Side-chain replacements in a minibinder against a DUF6841 domain-containing protein

An arginine projecting from a helix marked one side of the binding site on the target, a DUF6841 domain-containing protein from leotiomyceta. Beside that helix lay strands bearing hydrophobic side chains and serines. The binder was a helical miniprotein of 71 residues with a short C-terminal tail. All structures and effects on binding described here came from computation, not experiment.

Target sequence: MSSSESITEEAAQQLDNYLSTFNAGDFGGVAKFYDEPFVSISRAGVSVIRDHKAAEDLLVSTVERLKKDGFSNSVWAAPKKVIVLDEAGLVLVSCPCRRLRQDGTLCEQFTATYTMRKTDDQRWLIVAIHTHPFTNQLNQES

Starting binder sequence: PPITPIEAADELEEHFDEVSDDFKTMSKEEKIAVIREVLSSAGVDLSSFGAEDLLYVVIEFILYRMGLRYL

Folding the sequences together gives this model.
Amino acid sequence: MSSSESITEEAAQQLDNYLSTFNAGDFGGVAKFYDEPFVSISRAGVSVIRDHKAAEDLLVSTVERLKKDGFSNSVWAAPKKVIVLDEAGLVLVSCPCRRLRQDGTLCEQFTATYTMRKTDDQRWLIVAIHTHPFTNQLNQES
Amino acid sequence: PPITPIEAADELEEHFDEVSDDFKTMSKEEKIAVIREVLSSAGVDLSSFGAEDLLYVVIEFILYRMGLRYL
């Protein structure tokens, strides 16, 4: 398996683990997938999240609000697109996401594109998140 | 069926440019009034919304402007 193929598989698996941890409600665990600091970016603005405690607090707050609308869990809605920026361990991973109610109806949907780096101790960390429309996916021609 | 607060927040984001930067310094009541005016002008039926529903939309819009809505 080539270095690029191995990195691609590792990064995609990390994003699956990230979503599984989120769906389990383990927001302290989800926070550990992030670098300190990391950035959250959309067309409308950017925030720097300084540390894991701040990340955990934001995640708890987000899910509390979503549950008022019946949120149950998130799913990846398509195969992940991985772009290797540096074979030493820097990638973009992009995937459309659906946030669902328990009965399978849609709460909301979006596309997330993650910048991930592999640390010297061989851990993958999310350093940036771009959120953009569900219909504007990375693999579409424009 | 009546529009949900999440759907109203989605609609408000389509009208992002109609909300001035003054929004961030407004009181809660002023923010609600701005949101109601923008959505009503866009043709959204808010007759089913109470104050808590409009506050939800305000919070989602604030988070959207910070790049945090979908964290």

Replacements refer to the binder. Each mutant was made from, and compared with, the working design, meaning the best design up to that point.

The first mutant was I6R+F16L+K28D. In the binder's first helix, I6 had rested against target D69 and C107, and F16 against target A44; K28, in the second helix, had no lasting contact. The combination yielded a binder predicted to grip less firmly than the starting design, and it was dropped. No reliable complex emerged. Lost packing at positions 6 and 16 may have contributed, but the replacements could not be separated.

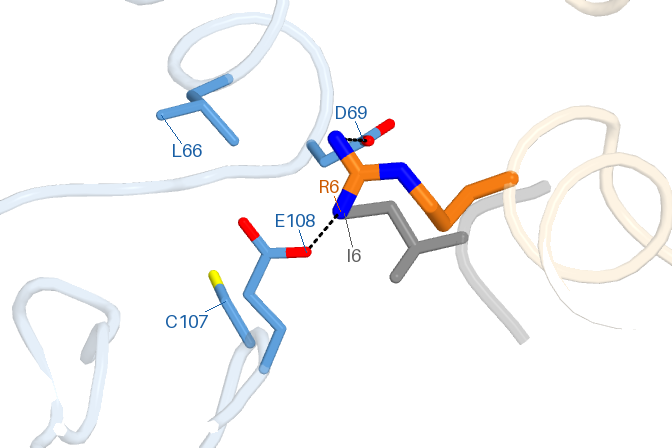
I6R near target L66, D69, C107 and E108, with the old side chain gray, the new one orange and target residues blue. In every panel, a dashed line is a polar contact in that particular model; the text goes by what most predictions agree on, which may be fewer bonds.

R65I+M66Y+G67A+Y70N altered the end of the third helix and the tail. Binder R65 had grazed target A44 and G45, while M66 and G67 had made backbone hydrogen bonds with target S47 and S40, respectively. Binder Y70 had lain against target E108, F110 and T131, with a backbone hydrogen bond to target R99. Predicted binding was sharply down, and the mutant was discarded. It could not be placed with confidence, and removal of the Y70 ring was one plausible cause.

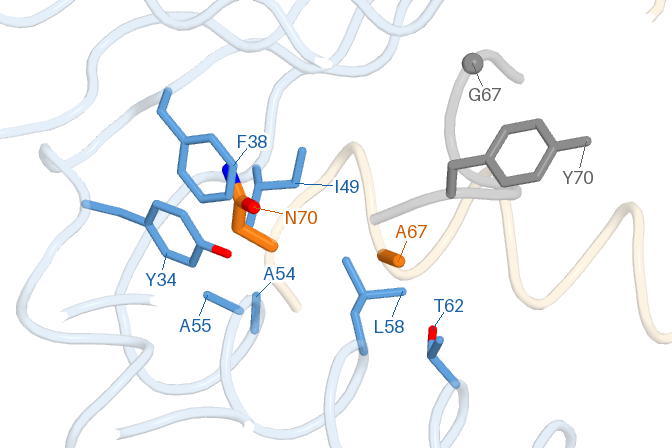
Y70N and G67A, overlaid on the earlier design's pose, near target Y34, F38, I49, L58 and T62.

In F16Y+Y56W+M66K, the outgoing F16 had touched target A44, Y56 in the third helix had leaned on target R65, and M66 had paired with the backbone of target S47. With these swapped in, the design ended up a stronger binder in the model and became the working design. Binder Y16 and K66 preserved the old contacts, and W56 spread across target R65, K68 and D69, although binder I6 lost touch with target C107. The broader indole may have covered the target helix better, but it was not tested alone.

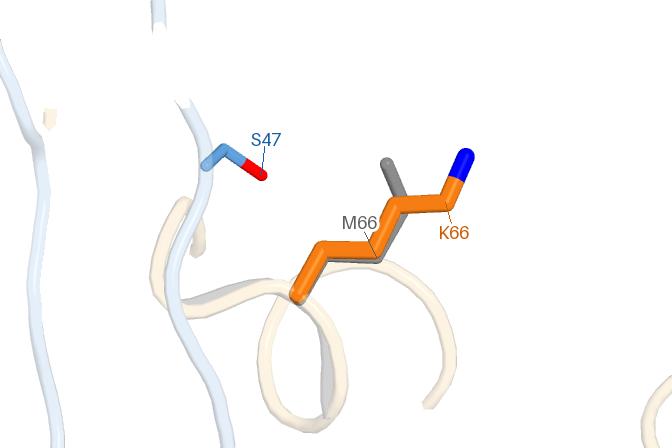
M66K beside target S47.

The binder was next modified through T4P+Y64I+L68R. Its T4, near the N terminus, had brushed target D69 and R101; Y64, in the third helix, had met target A44; and L68, in the tail, had nestled against target S47, I49 and L58. Computed affinity fell steeply, and the mutant was rejected. Its position on the target was uncertain. A charged arginine would probably suit the hydrophobic I49 and L58 poorly, though the other replacements may have shared responsibility.

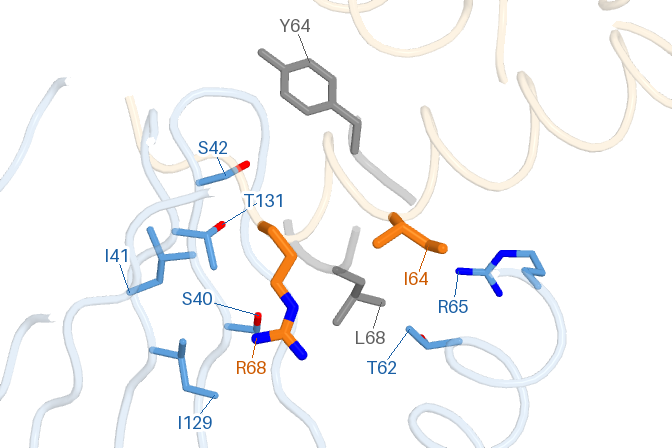
L68R and Y64I, overlaid on the earlier design's pose, near target S40, I41, S42, T62 and R65.

L68W changed only the leucine lying against target S47, I49 and L58. It yielded a binder expected to grip far less firmly than the working design, and was not kept. No dependable binding arrangement was found. Since tryptophan is also hydrophobic, size and shape were the likely difficulty: a space that accommodated leucine may not have admitted a rigid double ring.

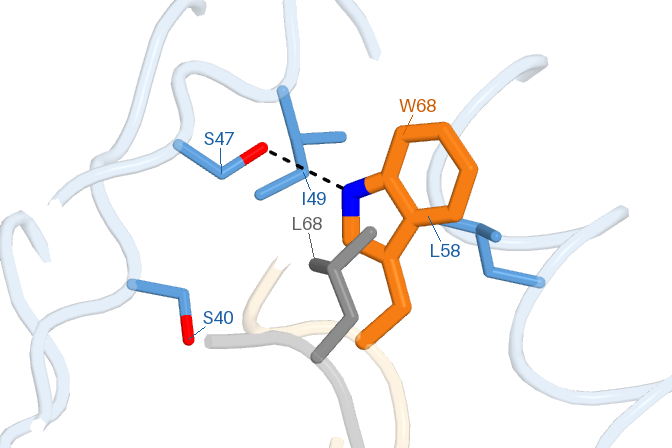
L68W among target S40, S47, I49 and L58.

L71N concerned the binder's C-terminal residue, which had packed against target F38 and L58 and formed a backbone hydrogen bond with target R99. Modelled binding was far down, so leucine stayed. The complex could not be confidently resolved. Asparagine is close to leucine in size and offers the same backbone, which suggested that this spot called for a nonpolar side chain.

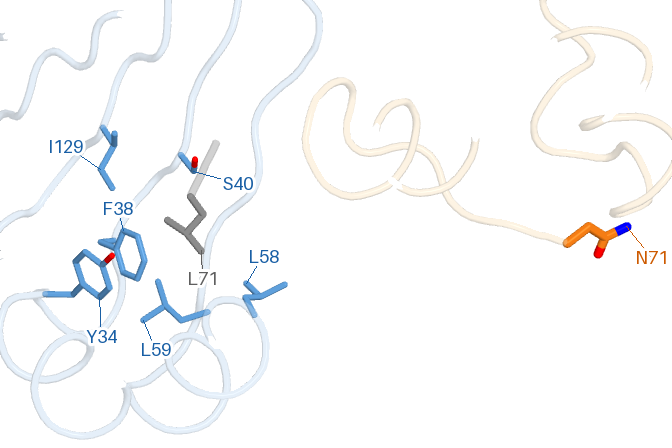
L71N, overlaid on the earlier design's pose, near target Y34, F38, S40, L58, L59 and I129.

W56R+L63V+L68T replaced the tryptophan covering target R65, K68 and D69, a third-helix leucine skimming target R65, and the tail leucine beside target S47, I49 and L58. The design ended up a much weaker binder by prediction and was set aside. No credible placement remained. Arginine at position 56 might have been repelled by target R65 and K68, and threonine at 68 might have underfilled the hydrophobic site; neither effect was isolated.

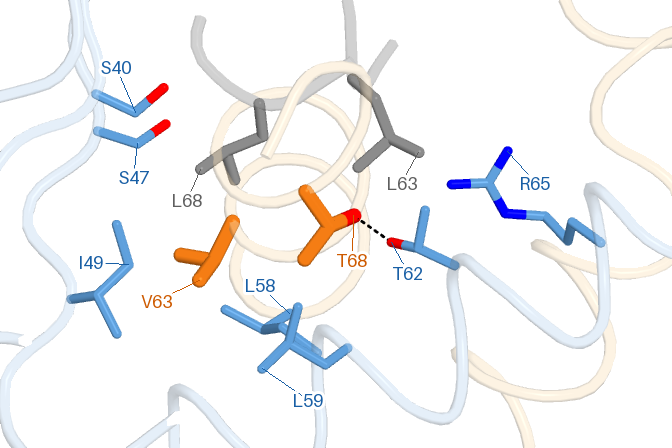
L68T and L63V near target S47, I49, L58, L59, T62 and R65.

Through R65L, the binder exchanged an arginine that had only glanced off target A44 and G45. Predicted affinity rose, and the replacement was carried forward. The leucine lightly touched the same residues and target V46. Elsewhere, binder I59 left target R65, and binder E60 came close to the like-charged target E108. These contacts did not readily explain the gain, though an uncharged side chain may have better suited this small nonpolar patch.

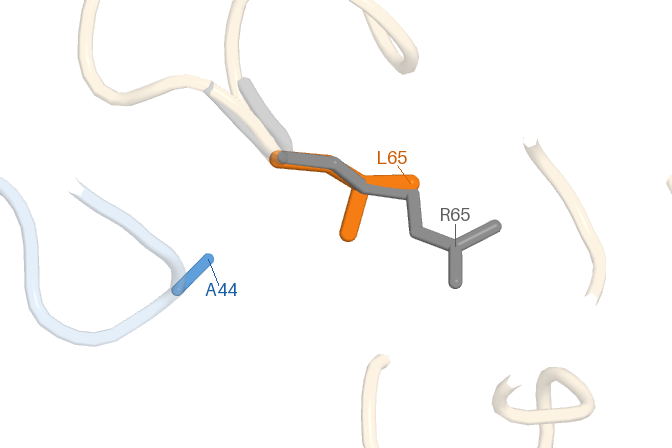
R65L beside target A44.

Y70V acted on the tail tyrosine, which had packed against target E108, F110 and T131 and shared a backbone hydrogen bond with target R99. It yielded a binder with a much looser predicted grip, and tyrosine was retained. The mutant had no trustworthy orientation on the target. Valine, short and branched, probably could not span the surface covered by the aromatic ring.

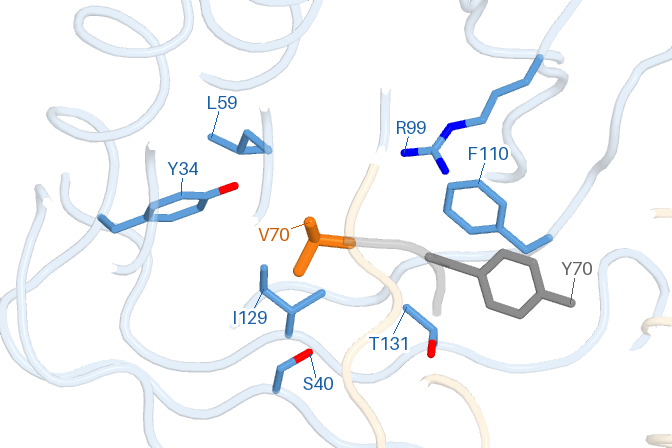
Y70V, overlaid on the earlier design's pose, near target R99, F110, I129 and T131.

In I6L+E11V+S20P+D21S, only binder I6 had a steady partner, target D69; E11 lay in the first helix, and S20 and D21 in the following loop. Computed binding was up, and this mutant became the working design. Binder L6 reached target C107 as well as D69, while the other new residues stayed off the interface. Leucine may have fitted better, or proline may have stiffened the loop, but the gain belonged to the set as a whole.

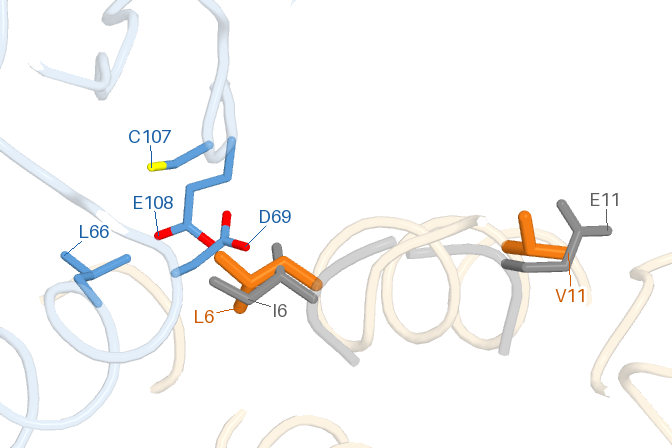
I6L and E11V, with target L66, D69, C107 and E108.

L63D+Y64Q+G67N+Y70S was made next. Binder L63 had grazed target R65, and Y64 by now lay along target S42, R43 and A44, with a backbone hydrogen bond to S42. Binder G67 had bonded to target S40, and Y70 had held its contacts with target R99, E108, F110 and T131. The design ended up a far weaker binder in the calculation and was abandoned. No convincing complex formed. Trading both rings for smaller polar groups probably removed much packing, and the loss of Y70 had already proved costly on its own.

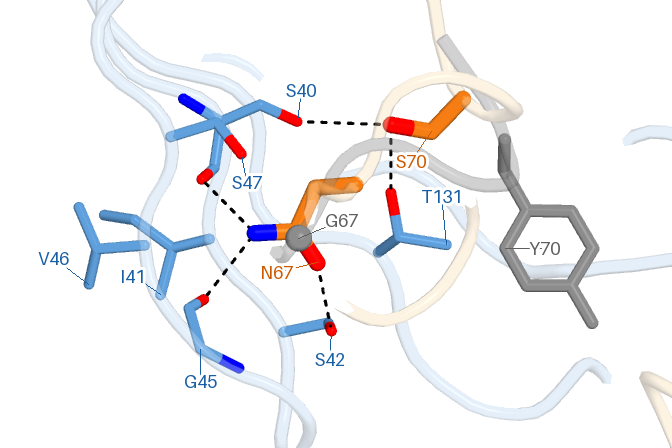
Y70S and G67N near target S40, I41, S42, S47 and T131.

The binder was then modified through E60A+Y64F+R69Y. Its E60, in the third helix, had formed a salt bridge with target R65, and its R69, in the tail, one with target E108; Y64 had lain along target S42 to A44. Expected affinity fell greatly, and the mutant was not adopted. The binding geometry was left in doubt. Neither alanine nor tyrosine could sustain a salt bridge, a reasonable but unisolated explanation.

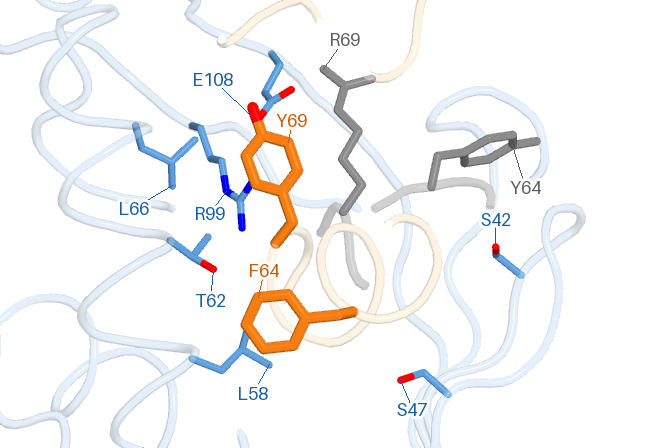
R69Y and Y64F near target S42, L66, R99 and E108.

G50A+W56D+L63F+G67A replaced a loop glycine without steady contacts, the tryptophan then resting on target K68 and D69, the leucine skimming target R65, and the glycine bonded to target S40. It yielded a binder predicted to grip less firmly, and was passed over. Binder A50 and D56 had no lasting partners, F63 packed against target R65, and A67 kept the S40 bond while touching target I41 and S42. Binder T4, L6 and E7 gained contacts with target D69, L66 and R101, respectively, but binder Y64 lost its hold on target S42. Losing that hold and the tryptophan packing may have outweighed the additions.

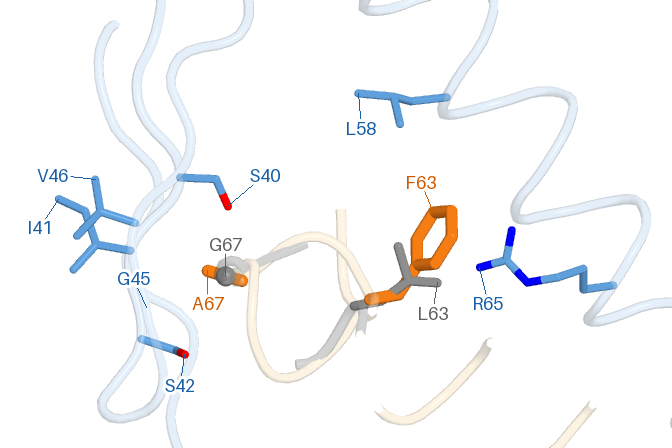
G67A and L63F near target S40, I41, S42, L58 and R65.

In L6Y+E60V+Y64M+Y70F, binder L6 had touched target D69 and C107, E60 had paired with target R65, Y64 had lined target S42 to A44, and Y70 had met target R99, E108, F110 and T131. Predicted binding was heavily down, and the working design stood. The mutant could not be reliably positioned. With a salt bridge and other packing altered at once, this did not establish whether position 70 needed its hydroxyl.

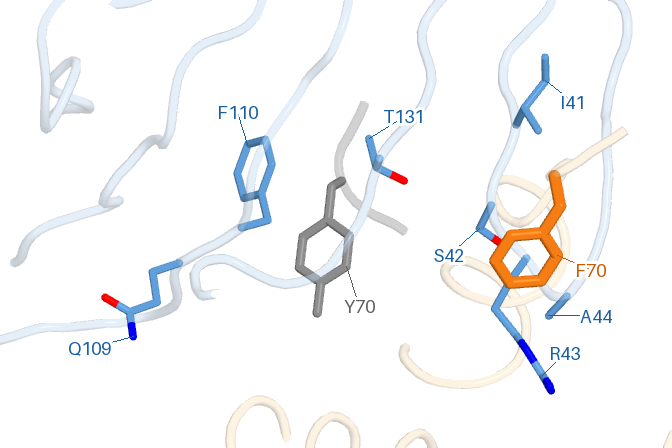
Y70F, overlaid on the earlier design's pose, near target Q109, F110 and T131.

I62E affected a third-helix residue with no persistent target contact. With glutamate swapped in, the design ended up with about the same predicted binding as the working design, which was kept. The new side chain also found no partner, so this position probably pointed away from the interface.

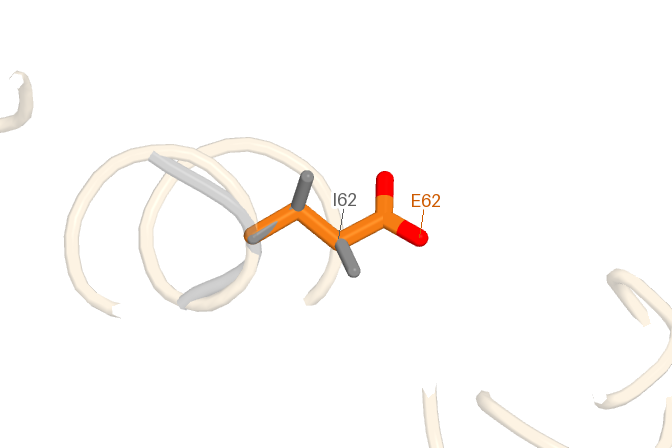
I62E, with no target residue near enough to be drawn.

Through Y16D+L63Q+Y64F+L68M, the binder exchanged residues that had touched target R43 and A44 (Y16), R65 (L63), S42 to A44 (Y64), and S47, I49 and L58 (L68). Modelled affinity fell markedly, and the mutant was declined. Binder D16 formed a salt bridge with target R43, while binder D17 lost its own with that arginine. Binder Q63 brushed target L58, T62 and R65, M68 retained the leucine's partners, and F64 kept R43 and A44 but not S42. Among other shifts, binder W56 and I59 regained target R65, and L6 left target C107. Thinner packing around target S42 to A44 may have contributed, but the contacts did not fully explain so large a loss.

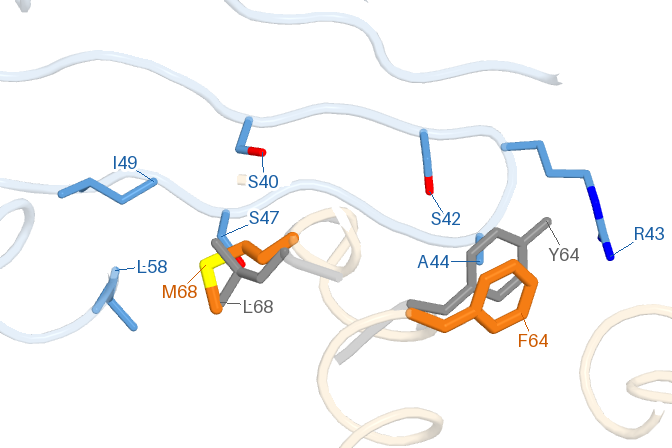
Y64F and L68M near target S42, R43, A44, S47, I49 and L58.

E60V replaced the glutamate that had formed a salt bridge with target R65 while sitting near the like-charged target E108. It yielded a binder computed to grip less firmly, so glutamate remained. Valine made no steady contact; binder D17 also lost its salt bridge with target R43, and binder Y64 its packing on target S42 and R43. The pairing with target R65 apparently outweighed any repulsion and may have helped seat the third helix.

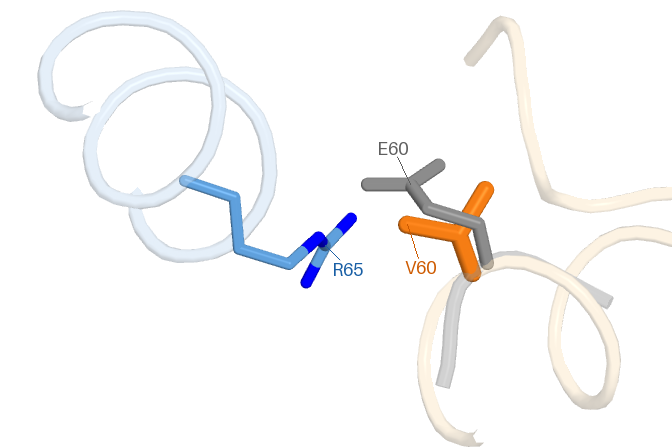
E60V beside target R65.

The best design overall carried F16Y+Y56W+M66K, R65L and I6L+E11V+S20P+D21S. It was predicted to bind far better than the starting design, with a confidently modelled interface.

Final binder sequence: PPITPLEAADVLEEHYDEVPSDFKTMSKEEKIAVIREVLSSAGVDLSSFGAEDLLWVVIEFILYLKGLRYL

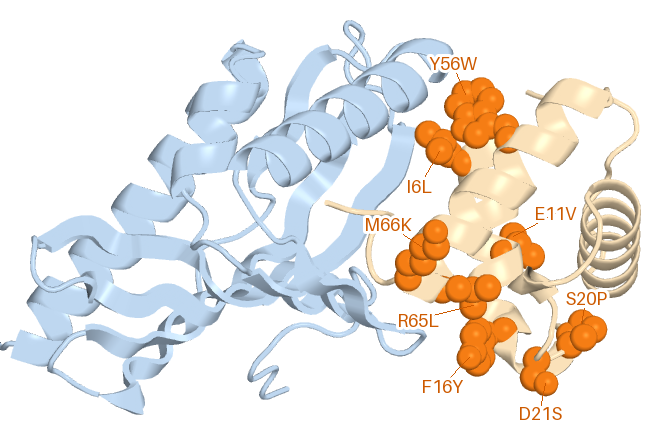
The final complex, with the target pale blue, the binder pale orange and side chains that differ from the start shown as orange spheres.

The predictions favored, above all, an intact binder tail: leucine at 68 against target I49 and L58, tyrosine at 70 against target F110 and T131, and leucine at 71 against target F38 and L58. Tryptophan at 68, valine at 70 and asparagine at 71 each sufficed for a large predicted loss. Backbone hydrogen bonds from this end of the binder to target S40, S42, S47 and R99 accompanied that packing.

Single replacements also favored an acidic side chain at binder position 60, facing target R65, and leucine over arginine at binder position 65, whereas position 62 tolerated a charge. Less directly supported, because they changed only in combination, were binder L6 against target D69 and C107, Y16 and Y64 along the target's R43 and A44 loop, W56 over target K68 and D69, and R69 paired with target E108. The changes to avoid, by prediction, were those that crowded, shortened or made polar the tail's hydrophobic side chains, or removed the charge opposite target R65.